# Nanobody mutations against a helix-turn-helix protein

The starting design is a 123-residue nanobody that sits against a helix-turn-helix target, using its three binding loops (CDR1, CDR2 and CDR3) and part of its framework.

Starting design: QVQLQESGGGLVQAGGSLRLSCTASGRTSSIGLMGWFRQAPGKDREFVAAIIWSGGKTDNAGSVKGRFTISRDNAKNTVYLQMNSLKPEDTAVYYCAAVAGTVGGGGRDIEYWGQGTQVTVSS

Target, possibly one domain of a larger protein: MSQETLPEKLKKLLAGGMTYKAVADRASCDTSTIFRIKNGDIANPSYSVGTAIDALYEEHCKRSAA

The two are predicted to dock like this:
Amino acid sequence: MSQETLPEKLKKLLAGGMTYKAVADRASCDTSTIFRIKNGDIANPSYSVGTAIDALYEEHCKRSAA
Amino acid sequence: QVQLQESGGGLVQAGGSLRLSCTASGRTSSIGLMGWFRQAPGKDREFVAAIIWSGGKTDNAGSVKGRFTISRDNAKNTVYLQMNSLKPEDTAVYYCAAVAGTVGGGGRDIEYWGQGTQVTVSS
């Protein structure tokens, strides 16, 4: 279902070849912030960071569906 | 400027174990995260494991959970990847990566990569 959590989305992005740094750059945050989100240490990331992860995941899913 | 040197790769039988090492040199004081990626022939590079330098929390890809363990030696600026219960599908070039901040805090983190070490698991 497309209702995955942010940690689940990050897991798939990294499995697809993205790095923590690449995600952090897109989200305009520290790399450690992405690590903490993925590991459940940050339950409620900022709206902008969450939106950026969602956008990256949408791009990933479009490439996978094509 | 950070240089990463991997070691410990080689040929091993399925079910066997290897330990990879990655030593960071140069301007290492700002390293915040180190980890491993791998790339098998014909496949995209994929995340394997990472460790946050401060506090030592680790993260593993699902495909290696329970079999691979990342650890560190702060005194040597070295991370290790202990690979147990190796399978032929673990065959890949393994790359060490590190993420370091810039002096002054105004710049973005910089990602550094090693040259890779070959791991081959035969059946």

All structures and binding outcomes here are computed predictions, not laboratory measurements. Numbering runs sequentially along each chain, without an antibody scheme.

The binder's Leu33, Ile52, Lys57 and Asp59 gather around target Phe35. Its framework residues Phe37, Arg45, Phe47 and Trp113 meet the target between Leu14 and Tyr20, while CDR3 reaches target Thr19, Lys21, Asp25 and Thr31. Each step makes one mutation in the current lead, the best design so far.

## Step 1: phenylalanine in place of Ile52

Binder Ile52, in CDR2, rests against target Ser32 and Phe35. What is the verdict on phenylalanine here: tighter, looser or the same binding?

Prediction: Looser. No reliable pose emerges, so crowding by the larger ring is only a guess. Ile52 stays.

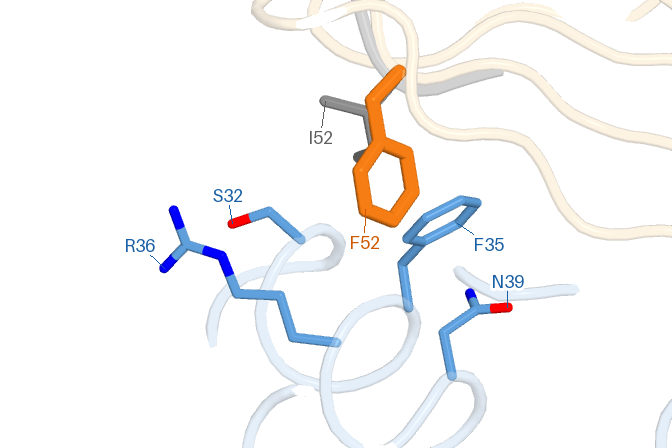
Phenylalanine (orange) in place of Ile52 (gray), overlaid on the earlier pose, with target Ser32, Phe35, Arg36 and Asn39 (blue). Only one of the repeated predictions is pictured each time, with dashes for its possible hydrogen bonds; a bond that most other predictions lack is treated as absent in the text.

## Step 2: arginine in place of Lys57

Binder Lys57, in CDR2, touches target Phe35 and Asp41, forming a salt bridge with the latter. Is binding weaker or stronger with arginine?

Prediction: Neither. Arginine packs less against Asp41 but keeps the salt bridge and the Phe35 contact, suggesting that either long, positive side chain serves. Lys57 stays.

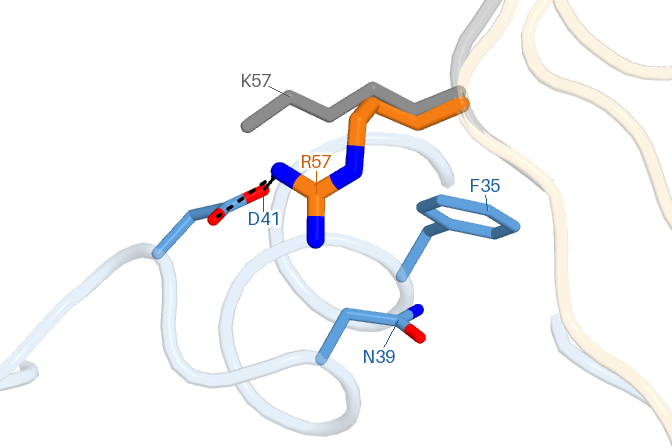
Arginine in place of Lys57, with target Phe35, Asn39 and Asp41.

## Step 3: serine in place of Val99

Binder Val99, in CDR3, leans on target Thr31. Would serine tighten or loosen the grip?

Prediction: Loosen it, greatly. The binder cannot be placed with confidence. Small, polar serine probably lacks the nonpolar bulk to cover Thr31. Val99 stays.

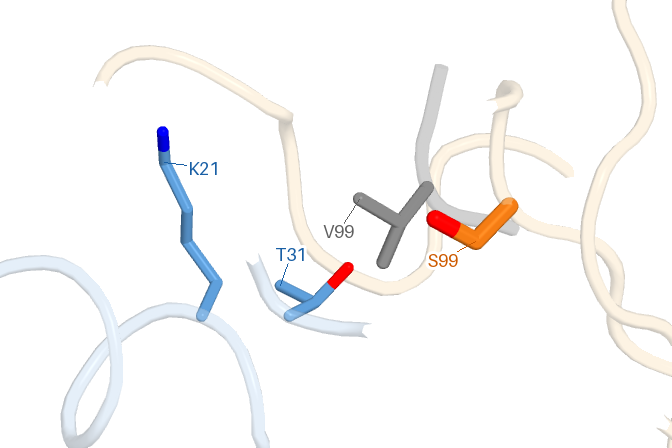
Serine in place of Val99, with target Lys21 and Thr31.

## Step 4: leucine in place of Ile52

Binder Ile52 meets target Ser32 and Phe35 with a side chain that branches near the backbone. Could you tell me whether leucine weakens or strengthens the grip?

Prediction: Strengthens it. Leucine keeps both contacts and adds target Arg36. Branching one carbon farther out may fit the same bulk more closely to this helix. This becomes the current lead.

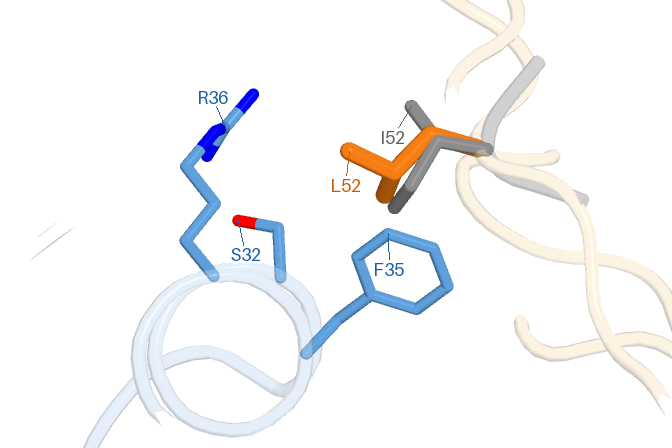
Leucine in place of Ile52, with target Ser32, Phe35 and Arg36.

## Step 5: glycine in place of Thr102

Binder Thr102, in CDR3, has no lasting contact with the target. Is binding with glycine tighter, looser or the same?

Prediction: About the same. Glycine makes no steady contact either, so the side chain appears dispensable for binding. Thr102 stays.

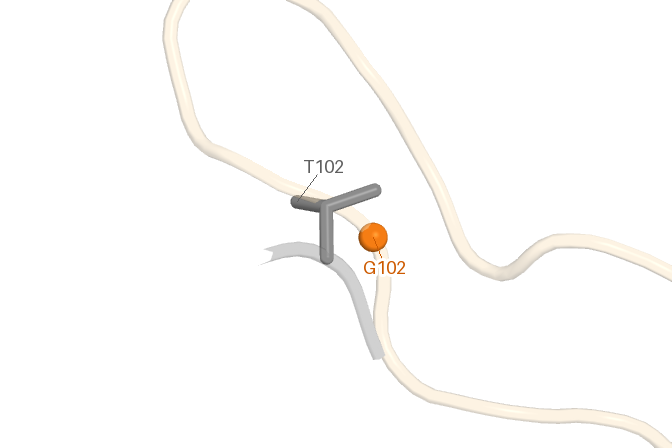
Glycine in place of Thr102, with no target residue close enough to draw.

## Step 6: aspartate in place of Ser29

Binder Ser29, in CDR1, has no consistent partner on the target. Weaker or stronger: the binder with aspartate here?

Prediction: Neither. The new charge finds no partner. Elsewhere, binder Asp109 gains packing against target Lys21, without evident benefit. Ser29 stays.

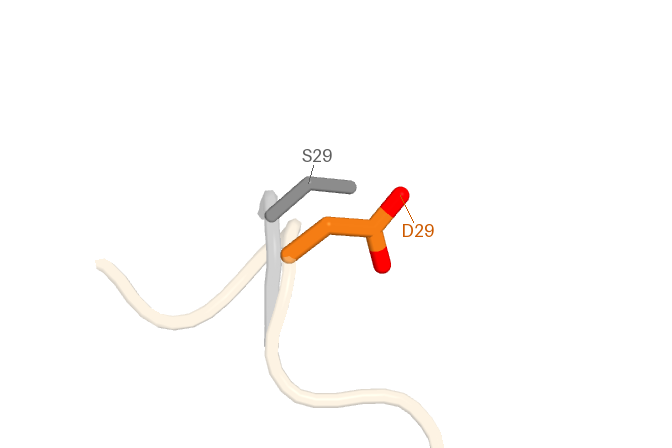
Aspartate in place of Ser29, with no target residue in range.

## Step 7: glycine in place of Arg108

Binder Arg108, in CDR3, forms a salt bridge with target Asp25 in the starting design but holds no steady contact in the current lead. Would glycine tighten or loosen the grip?

Prediction: Neither, likely. Glycine also lacks a partner, and binder Asp109 again settles against target Lys21. The original salt bridge seems inessential. Arg108 stays.

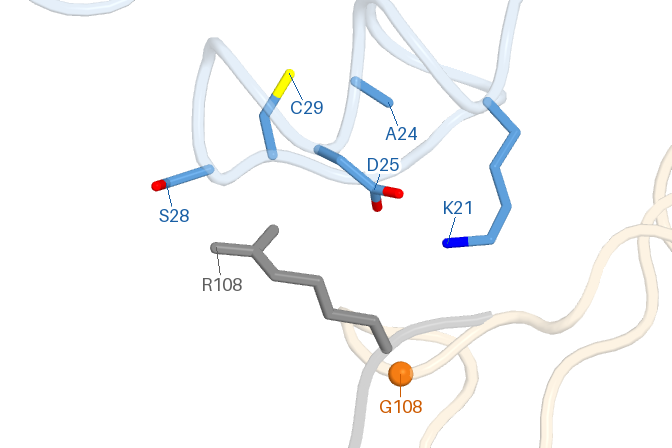
Glycine in place of Arg108, with target Lys21, Ala24 and Asp25.

## Step 8: glutamate in place of Asp109

Binder Asp109, in CDR3, makes a backbone hydrogen bond with target Lys21 and also hydrogen-bonds to target Thr31. Could you advise whether glutamate weakens or strengthens the grip?

Prediction: Strengthens it. Glutamate keeps both bonds, adds one to the Thr31 backbone and packs against both residues. Its extra reach apparently outweighs the nearby negative charge of target Asp30. It joins Leu52 in the current lead.

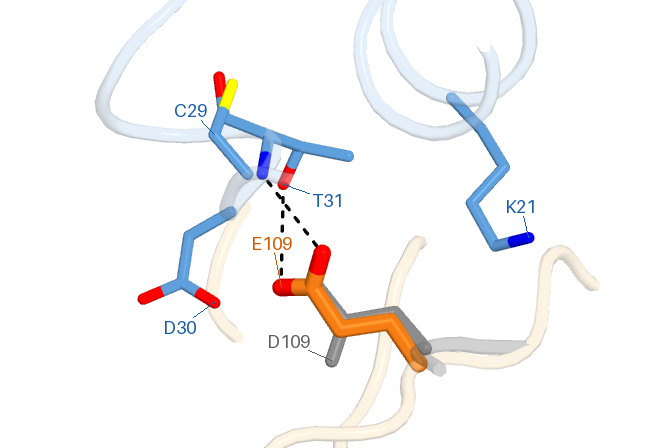
Glutamate in place of Asp109, with target Lys21, Asp30 and Thr31.

## Step 9: isoleucine in place of Thr58

Binder Thr58, in CDR2, only grazes target Phe35 and Asn39. What is the verdict on isoleucine: tighter, looser or the same?

Prediction: Much looser. No dependable pose results, and such faint contacts do not explain the loss. Threonine may help position its binder neighbors, Lys57 and Asp59. Thr58 stays.

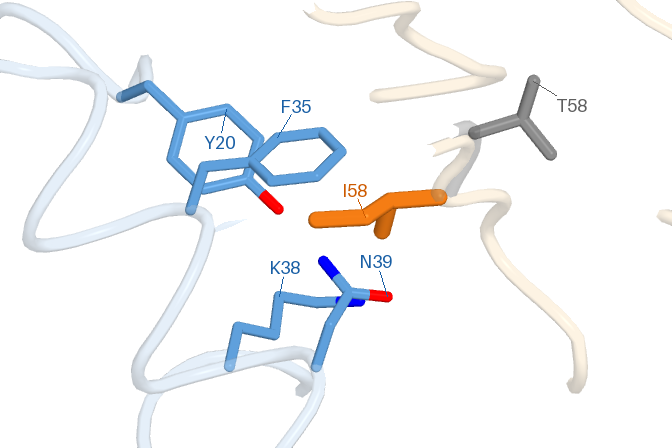
Isoleucine in place of Thr58, overlaid on the earlier pose, with target Phe35 and Asn39.

## Step 10: serine in place of Gly107

Binder Gly107, in CDR3, brushes target Asp30. Is binding weaker or stronger with serine?

Prediction: Neither. Serine touches Asp30 just as lightly, so its hydroxyl seems to add nothing useful. Gly107 stays.

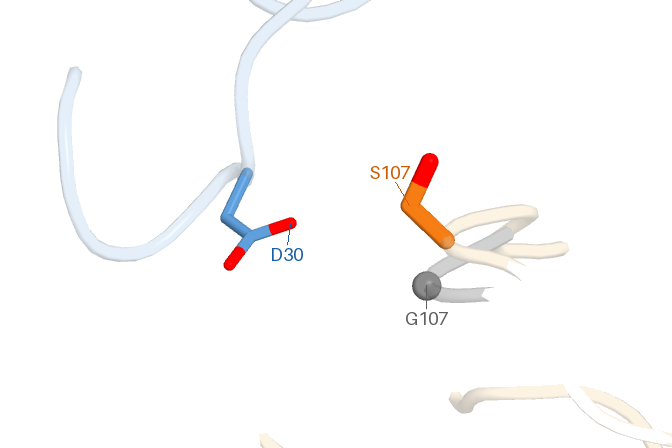
Serine in place of Gly107, with target Asp30.

## Step 11: histidine in place of Glu111

Binder Glu111, in CDR3, hydrogen-bonds to target Thr19 and lies against both it and target Lys21. Would histidine tighten or loosen the grip?

Prediction: Loosen it, sharply. The pose becomes uncertain. A mostly neutral ring probably cannot reproduce glutamate's hydrogen bond geometry or its attraction to the lysine. Glu111 stays.

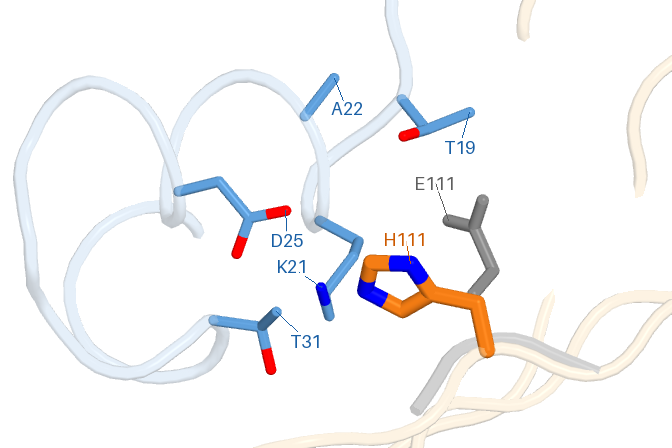
Histidine in place of Glu111, overlaid on the earlier pose, with target Thr19 and Lys21.

## Step 12: asparagine in place of Gly107

Binder Gly107 makes only glancing contact with target Asp30. Could you say whether asparagine weakens or strengthens the grip?

Prediction: Neither, the grip is essentially unchanged. Asparagine makes no lasting contact. Like serine, it suggests a tolerant position at the interface's edge. Gly107 stays.

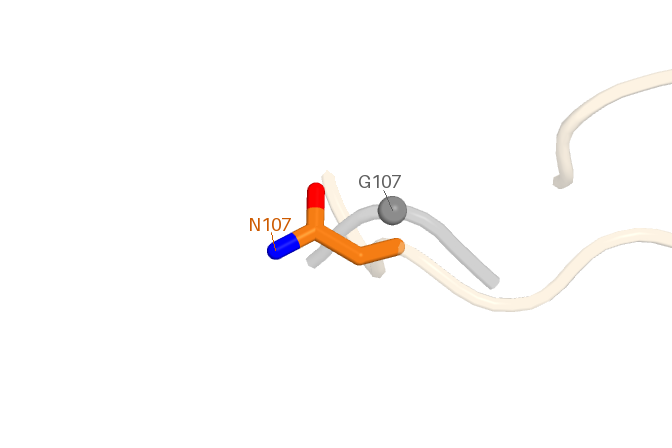
Asparagine in place of Gly107, with no target residue near enough to show.

## Step 13: isoleucine in place of Gly32

Binder Gly32, in CDR1, makes no regular contact with the target. Is binding with isoleucine tighter, looser or the same?

Prediction: Tighter. Isoleucine just brushes target Ser32, while binder Glu109 loses its packing against target Lys21. These contacts hardly explain the gain; replacing flexible glycine may steady the loop. Ile32 joins Leu52 and Glu109 in the current lead.

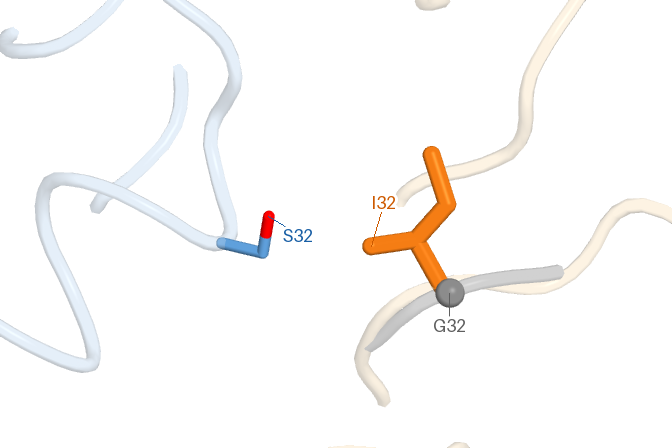
Isoleucine in place of binder Gly32, with target Ser32.

## Step 14: isoleucine in place of Glu111

Binder Glu111 lies along target Thr19 and Lys21, hydrogen-bonding to the threonine. Weaker or stronger: the binder with isoleucine here?

Prediction: Far weaker. No trustworthy pose appears. Isoleucine's side chain cannot hydrogen-bond, which suggests that nonpolar bulk is not enough here. Glu111 stays.

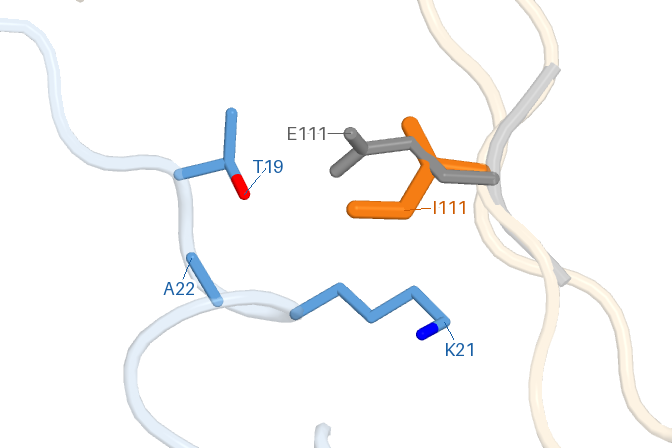
Isoleucine in place of Glu111, overlaid on the earlier pose, with target Thr19, Lys21 and Ala22.

## Step 15: arginine in place of Glu109

Binder Glu109 presses against target Thr31 and hydrogen-bonds to its side chain and backbone, close to the like charge of target Asp30. Would arginine tighten or loosen the grip?

Prediction: Loosen it, greatly. Although arginine could in principle pair with Asp30, no convincing pose forms. Accepting hydrogen bonds from Thr31 probably matters more, and arginine's side chain is a donor. Glu109 stays.

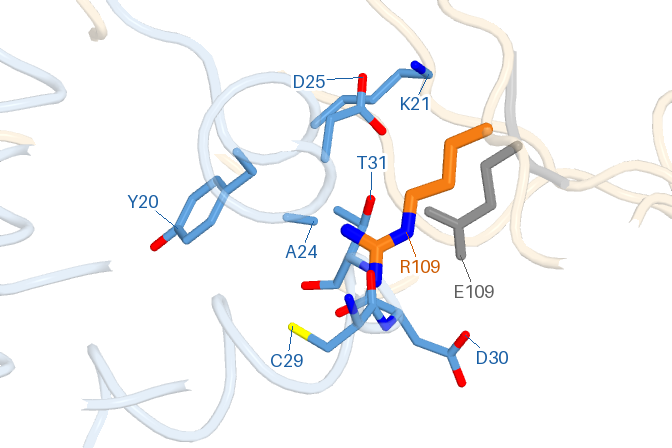
Arginine in place of Glu109, overlaid on the earlier pose, with target Lys21, Asp30 and Thr31.

## Step 16: threonine in place of Glu111

Binder Glu111 touches target Lys21 and reaches target Thr19 with a hydrogen bond. Could you advise whether threonine weakens or strengthens the grip?

Prediction: Weakens it, by a wide margin. Threonine loses Thr19 and only skims Lys21. With histidine and isoleucine, this points to a need for glutamate's length, its charge or both. Glu111 stays.

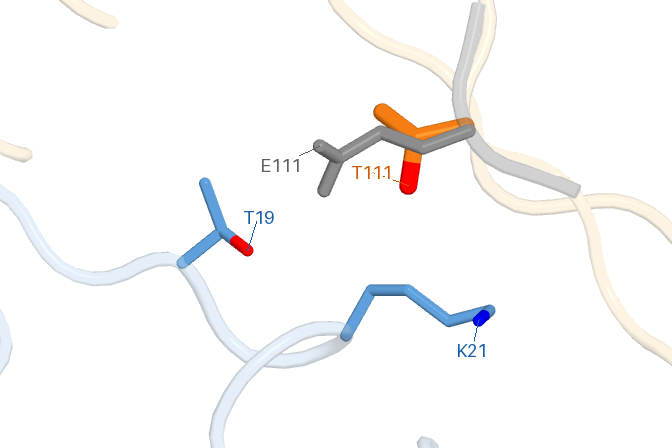
Threonine in place of Glu111, with target Thr19 and Lys21.

## Step 17: serine in place of Asp59

Binder Asp59, in CDR2, hydrogen-bonds to target Tyr20, forms a salt bridge with target Lys38 and nestles against target Phe35, Lys38 and Asn39. What is the verdict on serine: tighter, looser or the same?

Prediction: Much looser. The binder has no well-defined placement. Short, neutral serine cannot form the salt bridge and probably gives up other parts of this network. Asp59 stays.

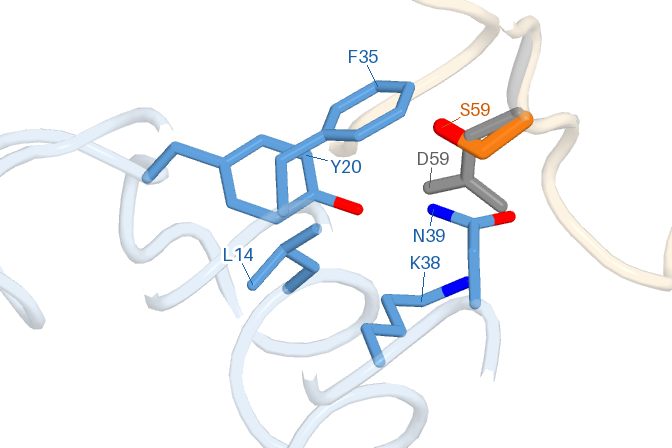
Serine in place of Asp59, overlaid on the earlier pose, with target Tyr20, Phe35, Lys38 and Asn39.

## Step 18: tyrosine in place of Leu52

Binder Leu52 fits against target Ser32, Phe35 and Arg36. Is binding weaker or stronger with tyrosine?

Prediction: Far weaker. Tyrosine contacts target Thr31 and Ser32 and hydrogen-bonds to their backbones, but leaves Phe35 and Arg36. Binder Lys57 and Val99 also lose their packing against target Asp41 and Thr31, respectively. The ring seems to gain its bonds at the expense of the wider fit. Leu52 stays.

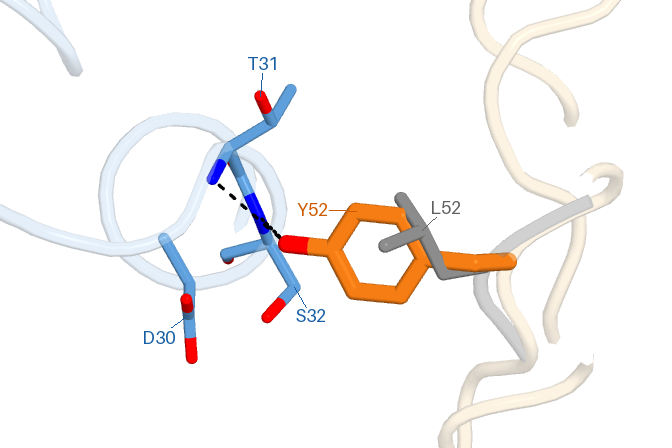
Tyrosine in place of Leu52, with the earlier binder overlaid on the new pose beside target Asp30, Thr31 and Ser32.

## Step 19: phenylalanine in place of Leu52

Binder Leu52 covers the target helix at Ser32, Phe35 and Arg36. Would phenylalanine, which lacks tyrosine's hydroxyl, tighten or loosen the grip?

Prediction: Loosen it, sharply. No reliable pose is found. The bulky ring, shared with tyrosine, is the likely problem. Leu52 stays.

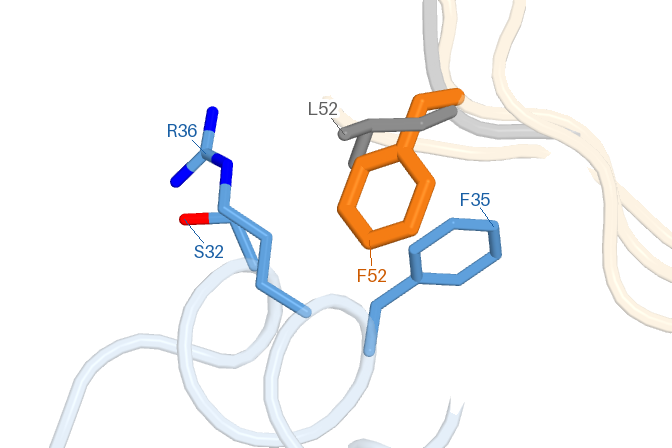
Phenylalanine in place of Leu52, overlaid on the earlier pose, with target Ser32, Phe35 and Arg36.

## Which design comes out best?

The best design carries isoleucine in place of Gly32, leucine in place of Ile52 and glutamate in place of Asp109. It is predicted to bind far better than the starting design, with moderate confidence in the modelled interface.

Final design: QVQLQESGGGLVQAGGSLRLSCTASGRTSSIILMGWFRQAPGKDREFVAAILWSGGKTDNAGSVKGRFTISRDNAKNTVYLQMNSLKPEDTAVYYCAAVAGTVGGGGREIEYWGQGTQVTVSS

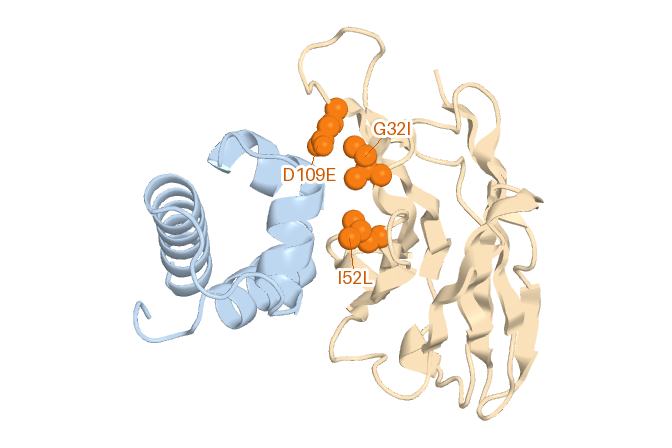
The final complex, with the target pale blue, the binder pale orange and the mutated side chains as orange spheres.

## What does this target want from a binder?

The predictions favor three well-placed acidic residues on the binder: Asp59 against target Tyr20 and Lys38, Glu109 against target Thr31, and Glu111 against target Thr19 and Lys21. They also favor branched, nonpolar side chains: Leu52 on the target helix bearing Phe35, Val99 on target Thr31, and Ile32 in CDR1. Both Ile32 and binder Thr58 appear to matter more than their light contacts suggest. At binder position 57, either lysine or arginine pairs with target Asp41.

Binder Leu33, Phe37, Arg45, Phe47 and Trp113 contact the target in both the starting and final models, though no step tests them. The mutations tried at binder positions 29, 102, 107 and 108 make little predicted difference.

On the binder, the predictions argue against aromatic rings at 52, isoleucine at 58, serine at 59 or 99, charge reversal at 109, and histidine, isoleucine or threonine at 111. Overall, they favor fine adjustments of shape and reach that preserve the chemistry of the main contacts.